The target was a putative dioxygenase from Pseudomonadota.

Target sequence: MAILKFDHFNIRAPRELLDEVKTFYEEVVGLKVGPRPNFPFFGYWLYVENQPILHLMDWGEAPQNDEPSARFLDHVAFACDDLEGFIQKFKGLKVDFSSRSFDLPAGGKLTQLNITDPCGTGVELNFTQP

Starting nanobody binder, numbered sequentially like the target: QVQLQESGGGLVQAGGSLRLSCAASGNTSNIASMGWYRQAPGKERELVASILNVGLPVYADSVKGRFTISRDNAKNTVYLQMNSLKPEDTAVYYCAARVLLPRPEGSRSHPVRDYWGQGTQVTVSS

Predicted starting complex, target first:
Amino acid sequence: MAILKFDHFNIRAPRELLDEVKTFYEEVVGLKVGPRPNFPFFGYWLYVENQPILHLMDWGEAPQNDEPSARFLDHVAFACDDLEGFIQKFKGLKVDFSSRSFDLPAGGKLTQLNITDPCGTGVELNFTQP
Amino acid sequence: QVQLQESGGGLVQAGGSLRLSCAASGNTSNIASMGWYRQAPGKERELVASILNVGLPVYADSVKGRFTISRDNAKNTVYLQMNSLKPEDTAVYYCAARVLLPRPEGSRSHPVRDYWGQGTQVTVSS
């Protein structure tokens, strides 16, 4: 028996925050809304290619800023291409971002861009360069 | 702490226009989004429009094409231009701001707090 792959993560919020989150992940990060099963609650599935890796769910009241779970989950990360394209996009949208780069032990370079989603969660974009 | 001051509500005939304003004051450096919600008698409060700090708007389906949200970043003020008003747009309109609170050192996540205005009445007569 084994873990096969990472499947998805879920963001749960009231409808108004959920639509902001959806807009952020579509327009800033570049995921795409796609097909979703007919659940009895409102939501979105956001895709990279054919994989619905982010599920948004309208369920109950919004978490308060004193909820303990926000303290332990720090960020999520996406593997990306076209570092210069993302930098120009973020500059054009005036996204507040930071950048870090590391040399990899086997050669090449890892660059990270870091942004914050509307829920306050860190979002990291990773770029591997030879 | 953030305080929100709404203005611009009132009585208007169907087909008319109104422009709402909401000015944010206090510690406004980390506002993630600002927007407008409305509540009609006997109904739940619903999103009308919001705008992310990067200028991307979000609209309820019922107002798309009629309402426009915009933001003046220098003044920390958002505006809602409401055109082609209908009697069903009658409600109290509330401004809201979602604020990213200071994060712990080394963290990439922020605690989040919502702030609300007192509301302004919009009445659309038929």
């Amino acid at each position: 028996m084994a873990i096969l792959k990472f499947d998805h993560f879920n963001i749960r919020a009231p409808r108004e925050l959920l639509d902001e989150v959806k807009t952020f992940y579509e327009e800033v990060v570049g995921l795409k809304v796609g097909p979703r099963p007919n659940f009895p609650f409102f939501g979105y599935w956001l895709y990279v290619e054919n994989q619905p890796i982010l599920h948004l769910m309208d369920w109950g009241e919004a978490p308060q800023n004193d909820e303990p779970s926000a303290r332990f989950l720090d960020h999520v990360a996406f593997a990306c291409d076209d570092l210069e394209g993302f930098i120009q996009k973020f500059k054009g949208l005036k996204v507040d971002f930071s950048s870090r780069s590391f040399d990899l032990p086997a050669g090449g370079k890892l660059t990270q861009l870091n942004i914050t989603d509307p829920c306050g969660t860190g979002v990291e974009l990773n770029f591997t360069q030879p | 702490q953030v305080q929100l001051q709404e203005s611009g509500g009132g009585l208007v005939q169907a087909g008319g226009s109104l422009r709402l304003s909401c000015a944010a004051s206090g510690n406004t450096s980390n506002i993630a989004s600002m927007g407008w919600y409305r509540q009609a008698p006997g109904k739940e409060r619903e999103l009308v429009a919001s705008i992310l700090n990067v200028g991307l708007p979000v609209y309820a389906d019922s107002v798309k094409g009629r309402f426009t949200i915009s933001r003046d970043n220098a003044k920390n003020t958002v505006y809602l231009q409401m055109n082609s008003l209908k009697p069903e747009d009658t409600a109290v309109y509330y401004c809201a701001a979602r604020v990213l609170l200071p994060r712990p050192e080394g963290s990439r996540s922020h605690p989040v707090r919502d702030y609300w205005g007192q509301g302004t009445q919009v009445t659309v007569s038929s």

All structures and binding effects described here are computed predictions, not experimental findings.

## Mutant 1

Ser107Thr altered a CDR3 serine that hydrogen-bonded to target Asp74. The change left the binder's predicted hold about as it was, and the starting design remained the incumbent. Threonine only grazed Asp74, and binder Arg108 lost a backbone hydrogen bond to target Gly122, suggesting that both bonds were dispensable.

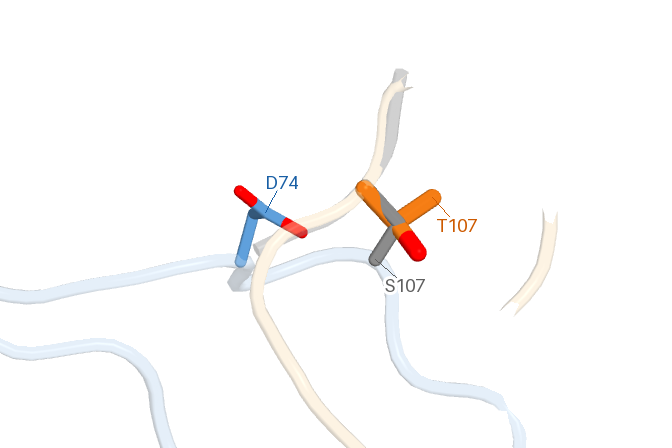
Ser107Thr beside target Asp74, with the old side chain gray, the new one orange and target residues blue. Each close-up shows one of several predicted models, with close polar atoms joined by dashes; the discussion ignores those that don't recur across predictions.

## Mutant 2

Arg98Tyr + Ser109Asp + Arg113Phe lay in CDR3. Arg98 touched target Leu17 and formed a salt bridge with Glu20, Ser109 hydrogen-bonded to the target's Asp74 backbone, and Arg113 had no steady partner. The changes were predicted to impair binding severely and were dropped. No reliable pose emerged. Removing two positive charges and adding a negative one may have suited this acidic surface poorly.

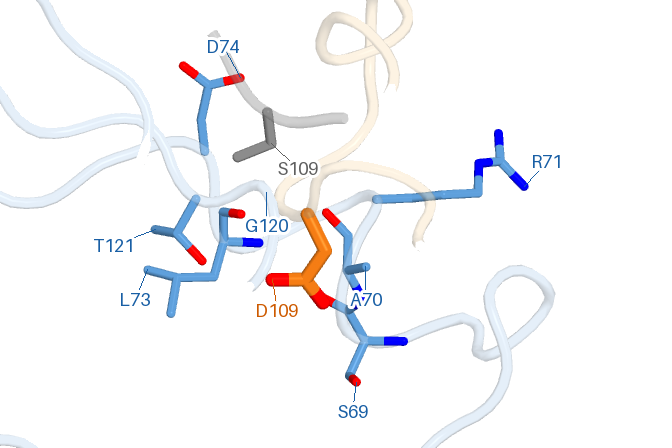
Ser109Asp, overlaid on the earlier pose, near target Arg71, Asp74 and Thr121.

## Mutant 3

Ser33Thr + Ser50Asp + Arg113Met replaced the CDR1 and CDR2 serines that hydrogen-bonded to target Glu20, along with the unpartnered CDR3 arginine. Predicted affinity fell sharply, and the incumbent stayed. The model could not place this mutant confidently. Repulsion between binder Asp50 and target Glu20 was plausible, though the changes were not tested separately.

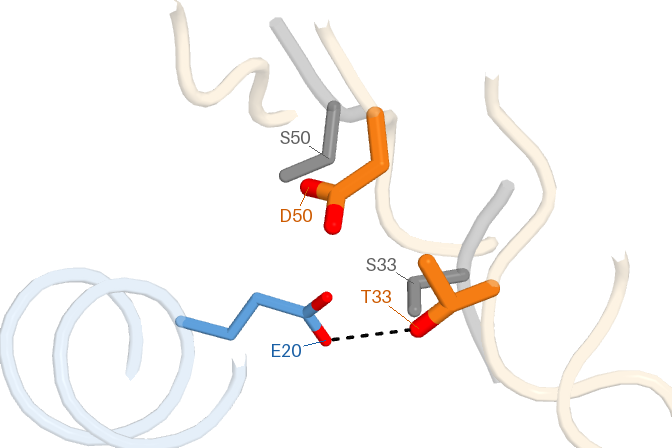
Ser33Thr + Ser50Asp around target Glu20.

## Mutant 4

Leu52Val shortened a CDR2 side chain resting on Glu20, Thr23 and Phe24 of a target helix. The mutant was predicted to bind less avidly than the incumbent and was discarded. Its pose was uncertain, but valine may have been too short to fill leucine's space.

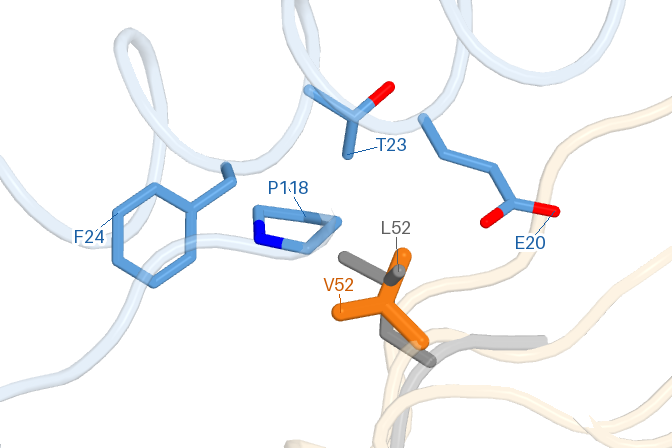
Leu52Val near target Glu20, Thr23 and Phe24.

## Mutant 5

Ser109Trp enlarged the CDR3 residue that hydrogen-bonded to the backbone of target Asp74. Computed affinity turned out essentially unchanged, so the serine stayed. Tryptophan lay against target Arg71 and Asp74, perhaps compensating for the hydrogen bonds lost from binder positions 107 and 109.

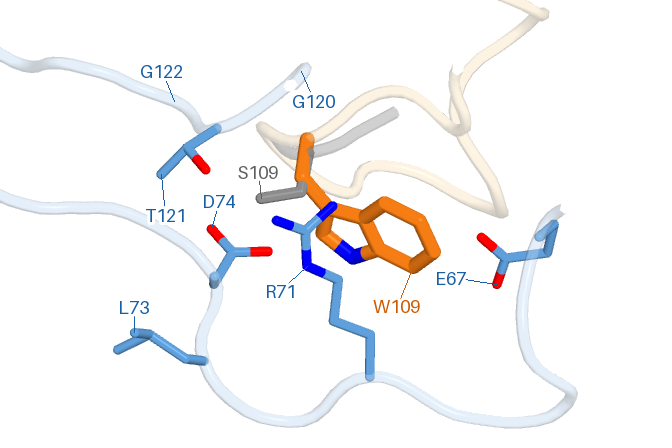
Ser109Trp near target Arg71 and Asp74.

## Mutant 6

In Val58Thr + Arg108Gln, the original CDR2 valine touched target Asp19 and Thr23. The CDR3 arginine contacted target Asp74, His75, Asn114 and Gly122 and formed a salt bridge with Glu124, but lay near the target's positive Arg100. With both changes applied, predicted binding stayed flat, and neither was kept. Thr58 hydrogen-bonded to target Thr23, and Gln108 to Glu124. Relief from charge repulsion may have offset the missing salt bridge.

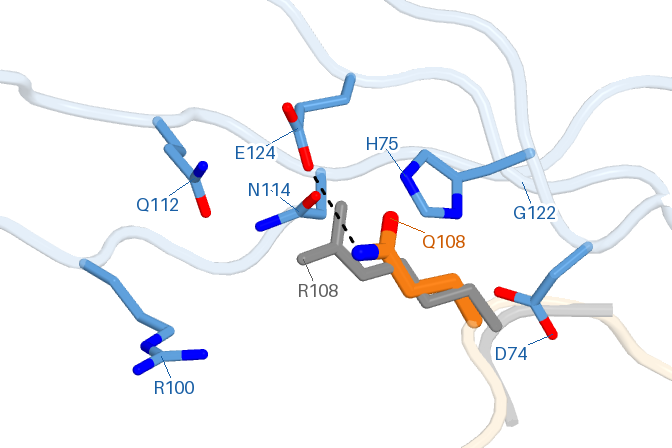
Arg108Gln among target His75, Arg100, Asn114 and Glu124.

## Mutant 7

Leu56Phe + Leu100Tyr + Leu101Lys replaced three leucines. Leu56 in CDR2 touched target Thr23 and Glu27. In CDR3, Leu100 merely brushed target Thr116 and Gly120, and Leu101 had no steady partner. The changes tightened the predicted hold, making this mutant the incumbent. Phe56 additionally reached target Leu93, and Tyr100 hydrogen-bonded to the target backbone at Thr116 and Asp117, while Lys101 remained unpartnered. The longer reach of the aromatic side chains probably helped, although their contributions could not be separated.

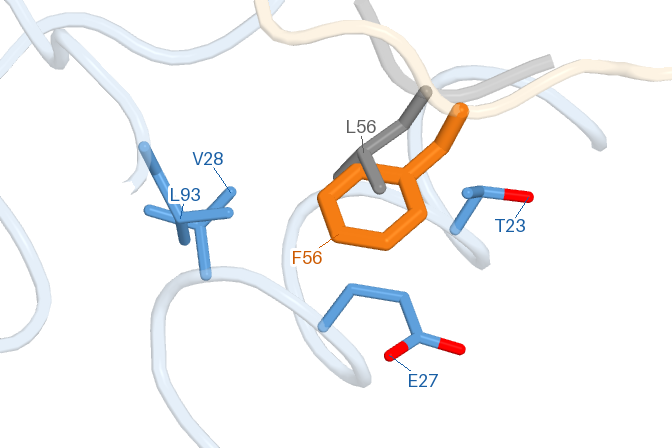
Leu56Phe among target Thr23, Glu27, Val28 and Leu93.

## Mutant 8

Phe56Asn + His110Asn replaced the CDR2 ring touching target Thr23, Glu27 and Leu93, and a CDR3 histidine that lay against target Thr116 and shared a backbone hydrogen bond with Gly120. The pair was expected to weaken binding greatly and was rejected. No dependable pose was found. Small, polar asparagine may have lacked the packing surface needed at either position, or both.

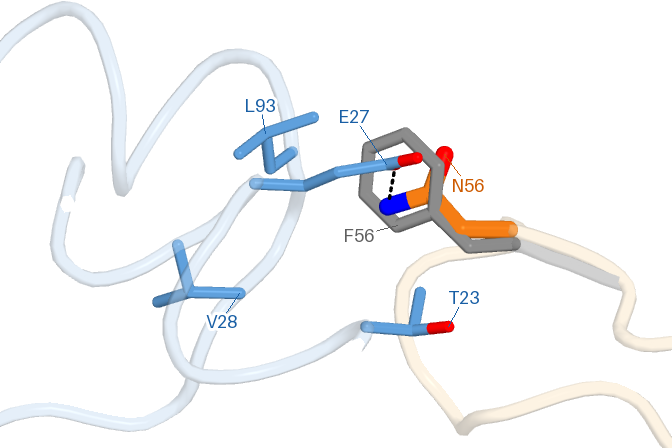
Phe56Asn near target Thr23, Glu27 and Leu93.

## Mutant 9

Asp114Asn neutralized a binder CDR3 residue with no steady target contact. Predicted affinity stayed level, and the incumbent stood. The asparagine was equally unengaged, so charge here apparently mattered little.

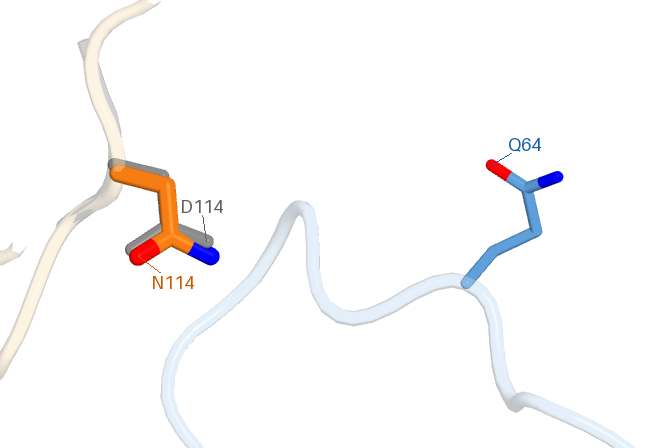
The binder's Asp114Asn near target Gln64.

## Mutant 10

Arg108Ile + Pro111Leu lay in CDR3, where the arginine contacted target Asp74, His75, Asn114, Gly122 and Glu124, and the proline touched target Pro68. The mutant was predicted to bind more avidly and became the incumbent. Ile108 gave up the Glu124 salt bridge but packed against target His75, Asn114 and Gly122, its backbone hydrogen-bonding to Asp74 and Thr116. Leu111 spread along target Asp66, Glu67 and Pro68. Binder Lys101 gained a salt bridge with target Asp66, and binder Ser109 bonded to Asp74 through both backbone and side chain. Together, the changes seemed to seat the loop better.

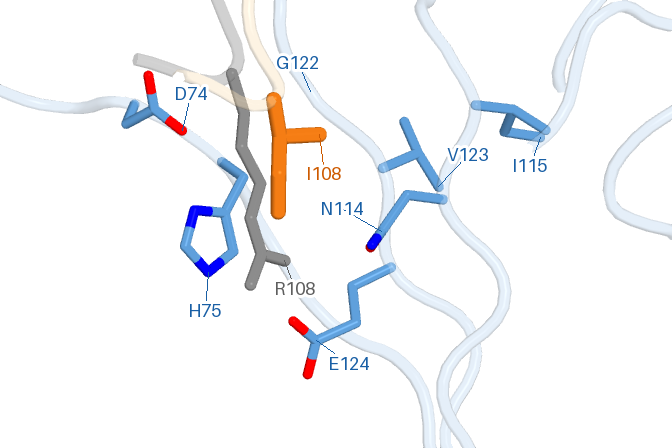
Arg108Ile near target His75, Asn114, Gly122 and Glu124.

## Mutant 11

Phe56Leu + Tyr100Leu + Ile108Arg restored three starting residues. Phe56 had reached target Leu93, Tyr100 had bonded to the target backbone at Thr116 and Asp117, and Ile108 had packed against target His75, Asn114 and Gly122. Modelled affinity turned out lower, and the incumbent stayed. The leucines lost the Leu93 contact and tyrosine's hydrogen bonds, and binder Ser109 lost its bonds to target Asp74. Regaining the salt bridge to target Glu124 apparently could not compensate.

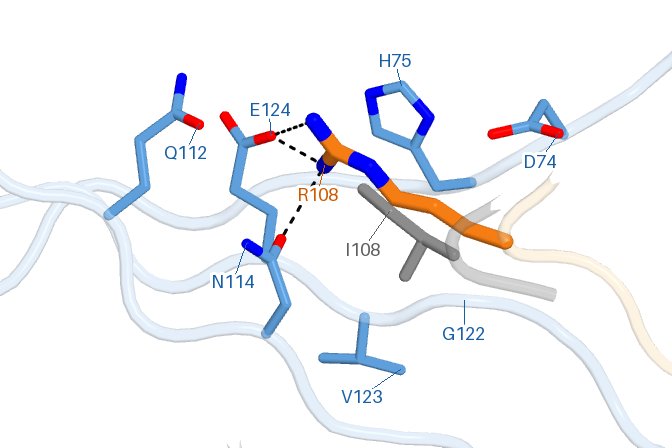
Ile108Arg near target Asp74, His75 and Glu124.

## Mutant 12

Val54Ala trimmed a CDR2 residue touching target Leu93 and Val95. With this change, predicted binding went up, giving a new incumbent. Alanine kept only the Leu93 contact, but its neighbors gained: binder Asn53 hydrogen-bonded to the backbone of target Lys94, Phe56 reached target Val28, and Val58 regained target Thr23. The smaller side chain probably let CDR2 settle closer.

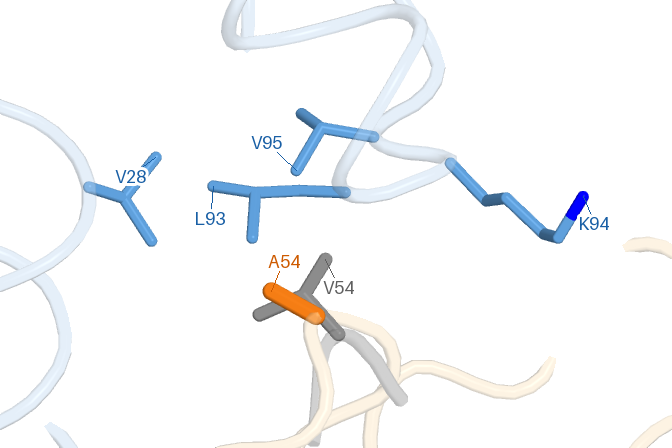
Val54Ala near target Leu93, Lys94 and Val95.

## Mutant 13

Leu52Tyr enlarged the CDR2 residue packed against target Glu20, Thr23 and Phe24. The change left the predicted hold much looser and was discarded. Tyrosine touched only Phe24, and binder Ser33 and Ser50 both lost their hydrogen bonds to Glu20. The ring probably pushed the helix away. Since valine had also fared poorly, this site appeared to need leucine's size and shape.

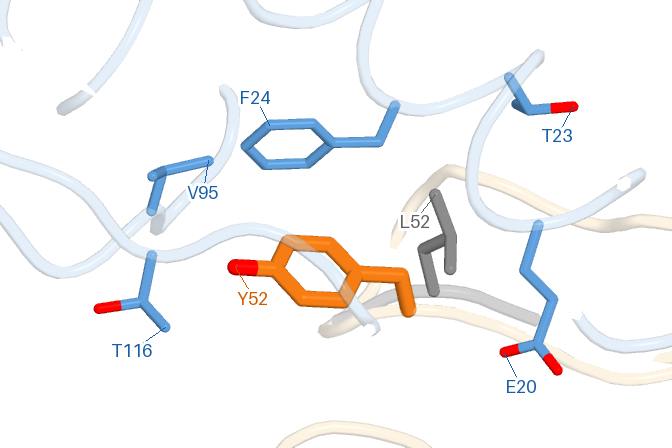
Leu52Tyr near target Glu20, Thr23 and Phe24.

## Mutant 14

Val58Ile + Arg113Thr altered a CDR2 valine touching target Asp19, Glu20 and Thr23, and a CDR3 arginine that now touched target Asn65 and formed a salt bridge with Asp66. The changes were predicted to impair binding badly, and the incumbent remained. With no trustworthy pose, crowding at the helix and loss of the salt bridge were both possible causes.

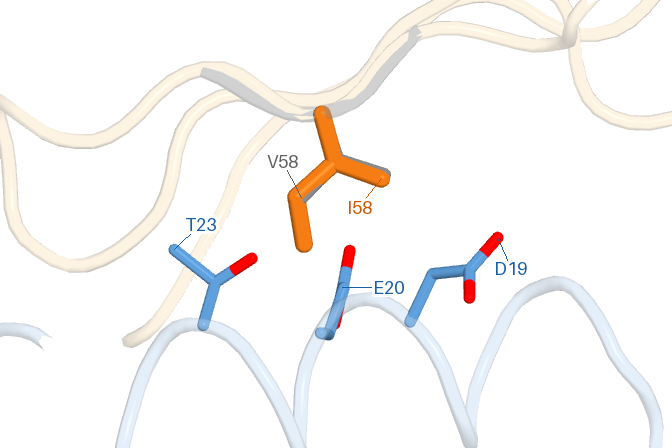
Val58Ile, overlaid on the earlier pose, beside target Asp19, Glu20 and Thr23.

## Mutant 15

Asn30Asp + Ser50Ala + Val112Pro spanned all three CDRs. Asn30 grazed target Asp96, Ser50 hydrogen-bonded to target Glu20, and Val112 shared a backbone hydrogen bond with target Asp66. Predicted affinity dropped steeply, and the changes were abandoned. The pose was unresolved, but each change carried a plausible cost: aspartate brought like charges together, alanine lacked a hydroxyl, and proline constrained the backbone and removed its amide hydrogen.

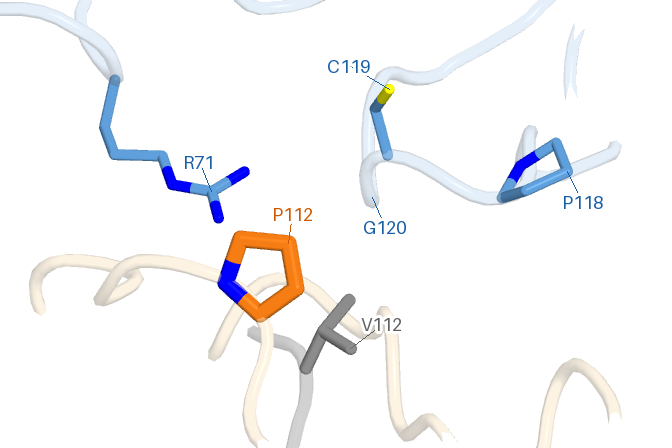
Val112Pro near target Arg71, Pro118, Cys119 and Gly120.

## Mutant 16

Ser109Thr added a methyl group to the CDR3 serine, which now bonded to target Asp74 through backbone and side chain and touched Thr121. The mutant was expected to bind far less avidly and was rejected. Threonine made only a hydrogen bond to the Asp74 backbone, and binder Lys101 lost its salt bridge to target Asp66. Branching may have disturbed the reseated loop. Tryptophan had been tolerated here, but before these contacts formed.

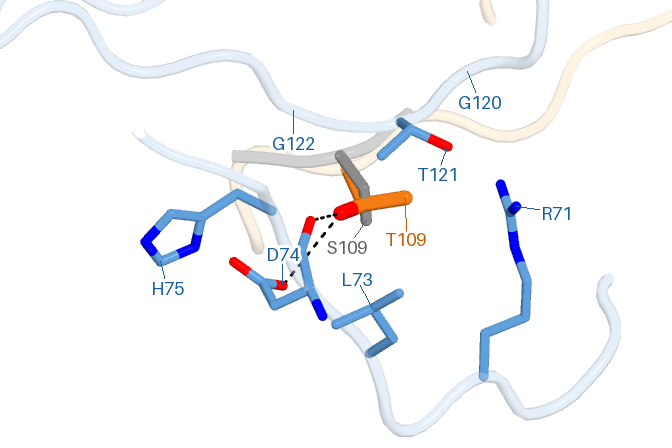
Ser109Thr near target Asp74 and Thr121.

## What the predictions favored

Mutant 12 was the best design, carrying Val54Ala + Leu56Phe + Leu100Tyr + Leu101Lys + Arg108Ile + Pro111Leu. It was predicted to bind far better than the starting nanobody, with moderate confidence in its interface.

Final sequence: QVQLQESGGGLVQAGGSLRLSCAASGNTSNIASMGWYRQAPGKERELVASILNAGFPVYADSVKGRFTISRDNAKNTVYLQMNSLKPEDTAVYYCAARVYKPRPEGSISHLVRDYWGQGTQVTVSS

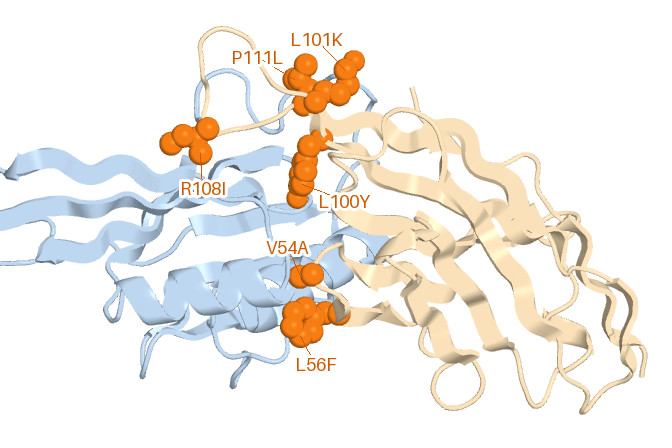
The final complex, with the target pale blue, the binder pale orange and side chains differing from the start as orange spheres.

At the target's helical face, the predictions favored surrounding Glu20 with the hydroxyls of binder Ser33 and Ser50 and the charge of Arg98. Beside them, the preferred binder residues were leucine at 52, a small side chain at 54, and an aromatic ring at 56 reaching target Val28 and Leu93.

In CDR3, they favored Tyr100 bonding to the target backbone, hydrophobic residues at 108 and 111, Ser109 at target Asp74, His110 against target Thr116, and positive Lys101 and Arg113 near target Asp66. Support for these was mostly joint, since of these positions only 109 was changed alone.

The clearest changes to avoid were valine or tyrosine at binder position 52 and threonine at 109 in the final loop. Less certainly, the predictions also disfavored adding negative charge beside the target's acidic residues, or replacing binder Ser50 or Arg113.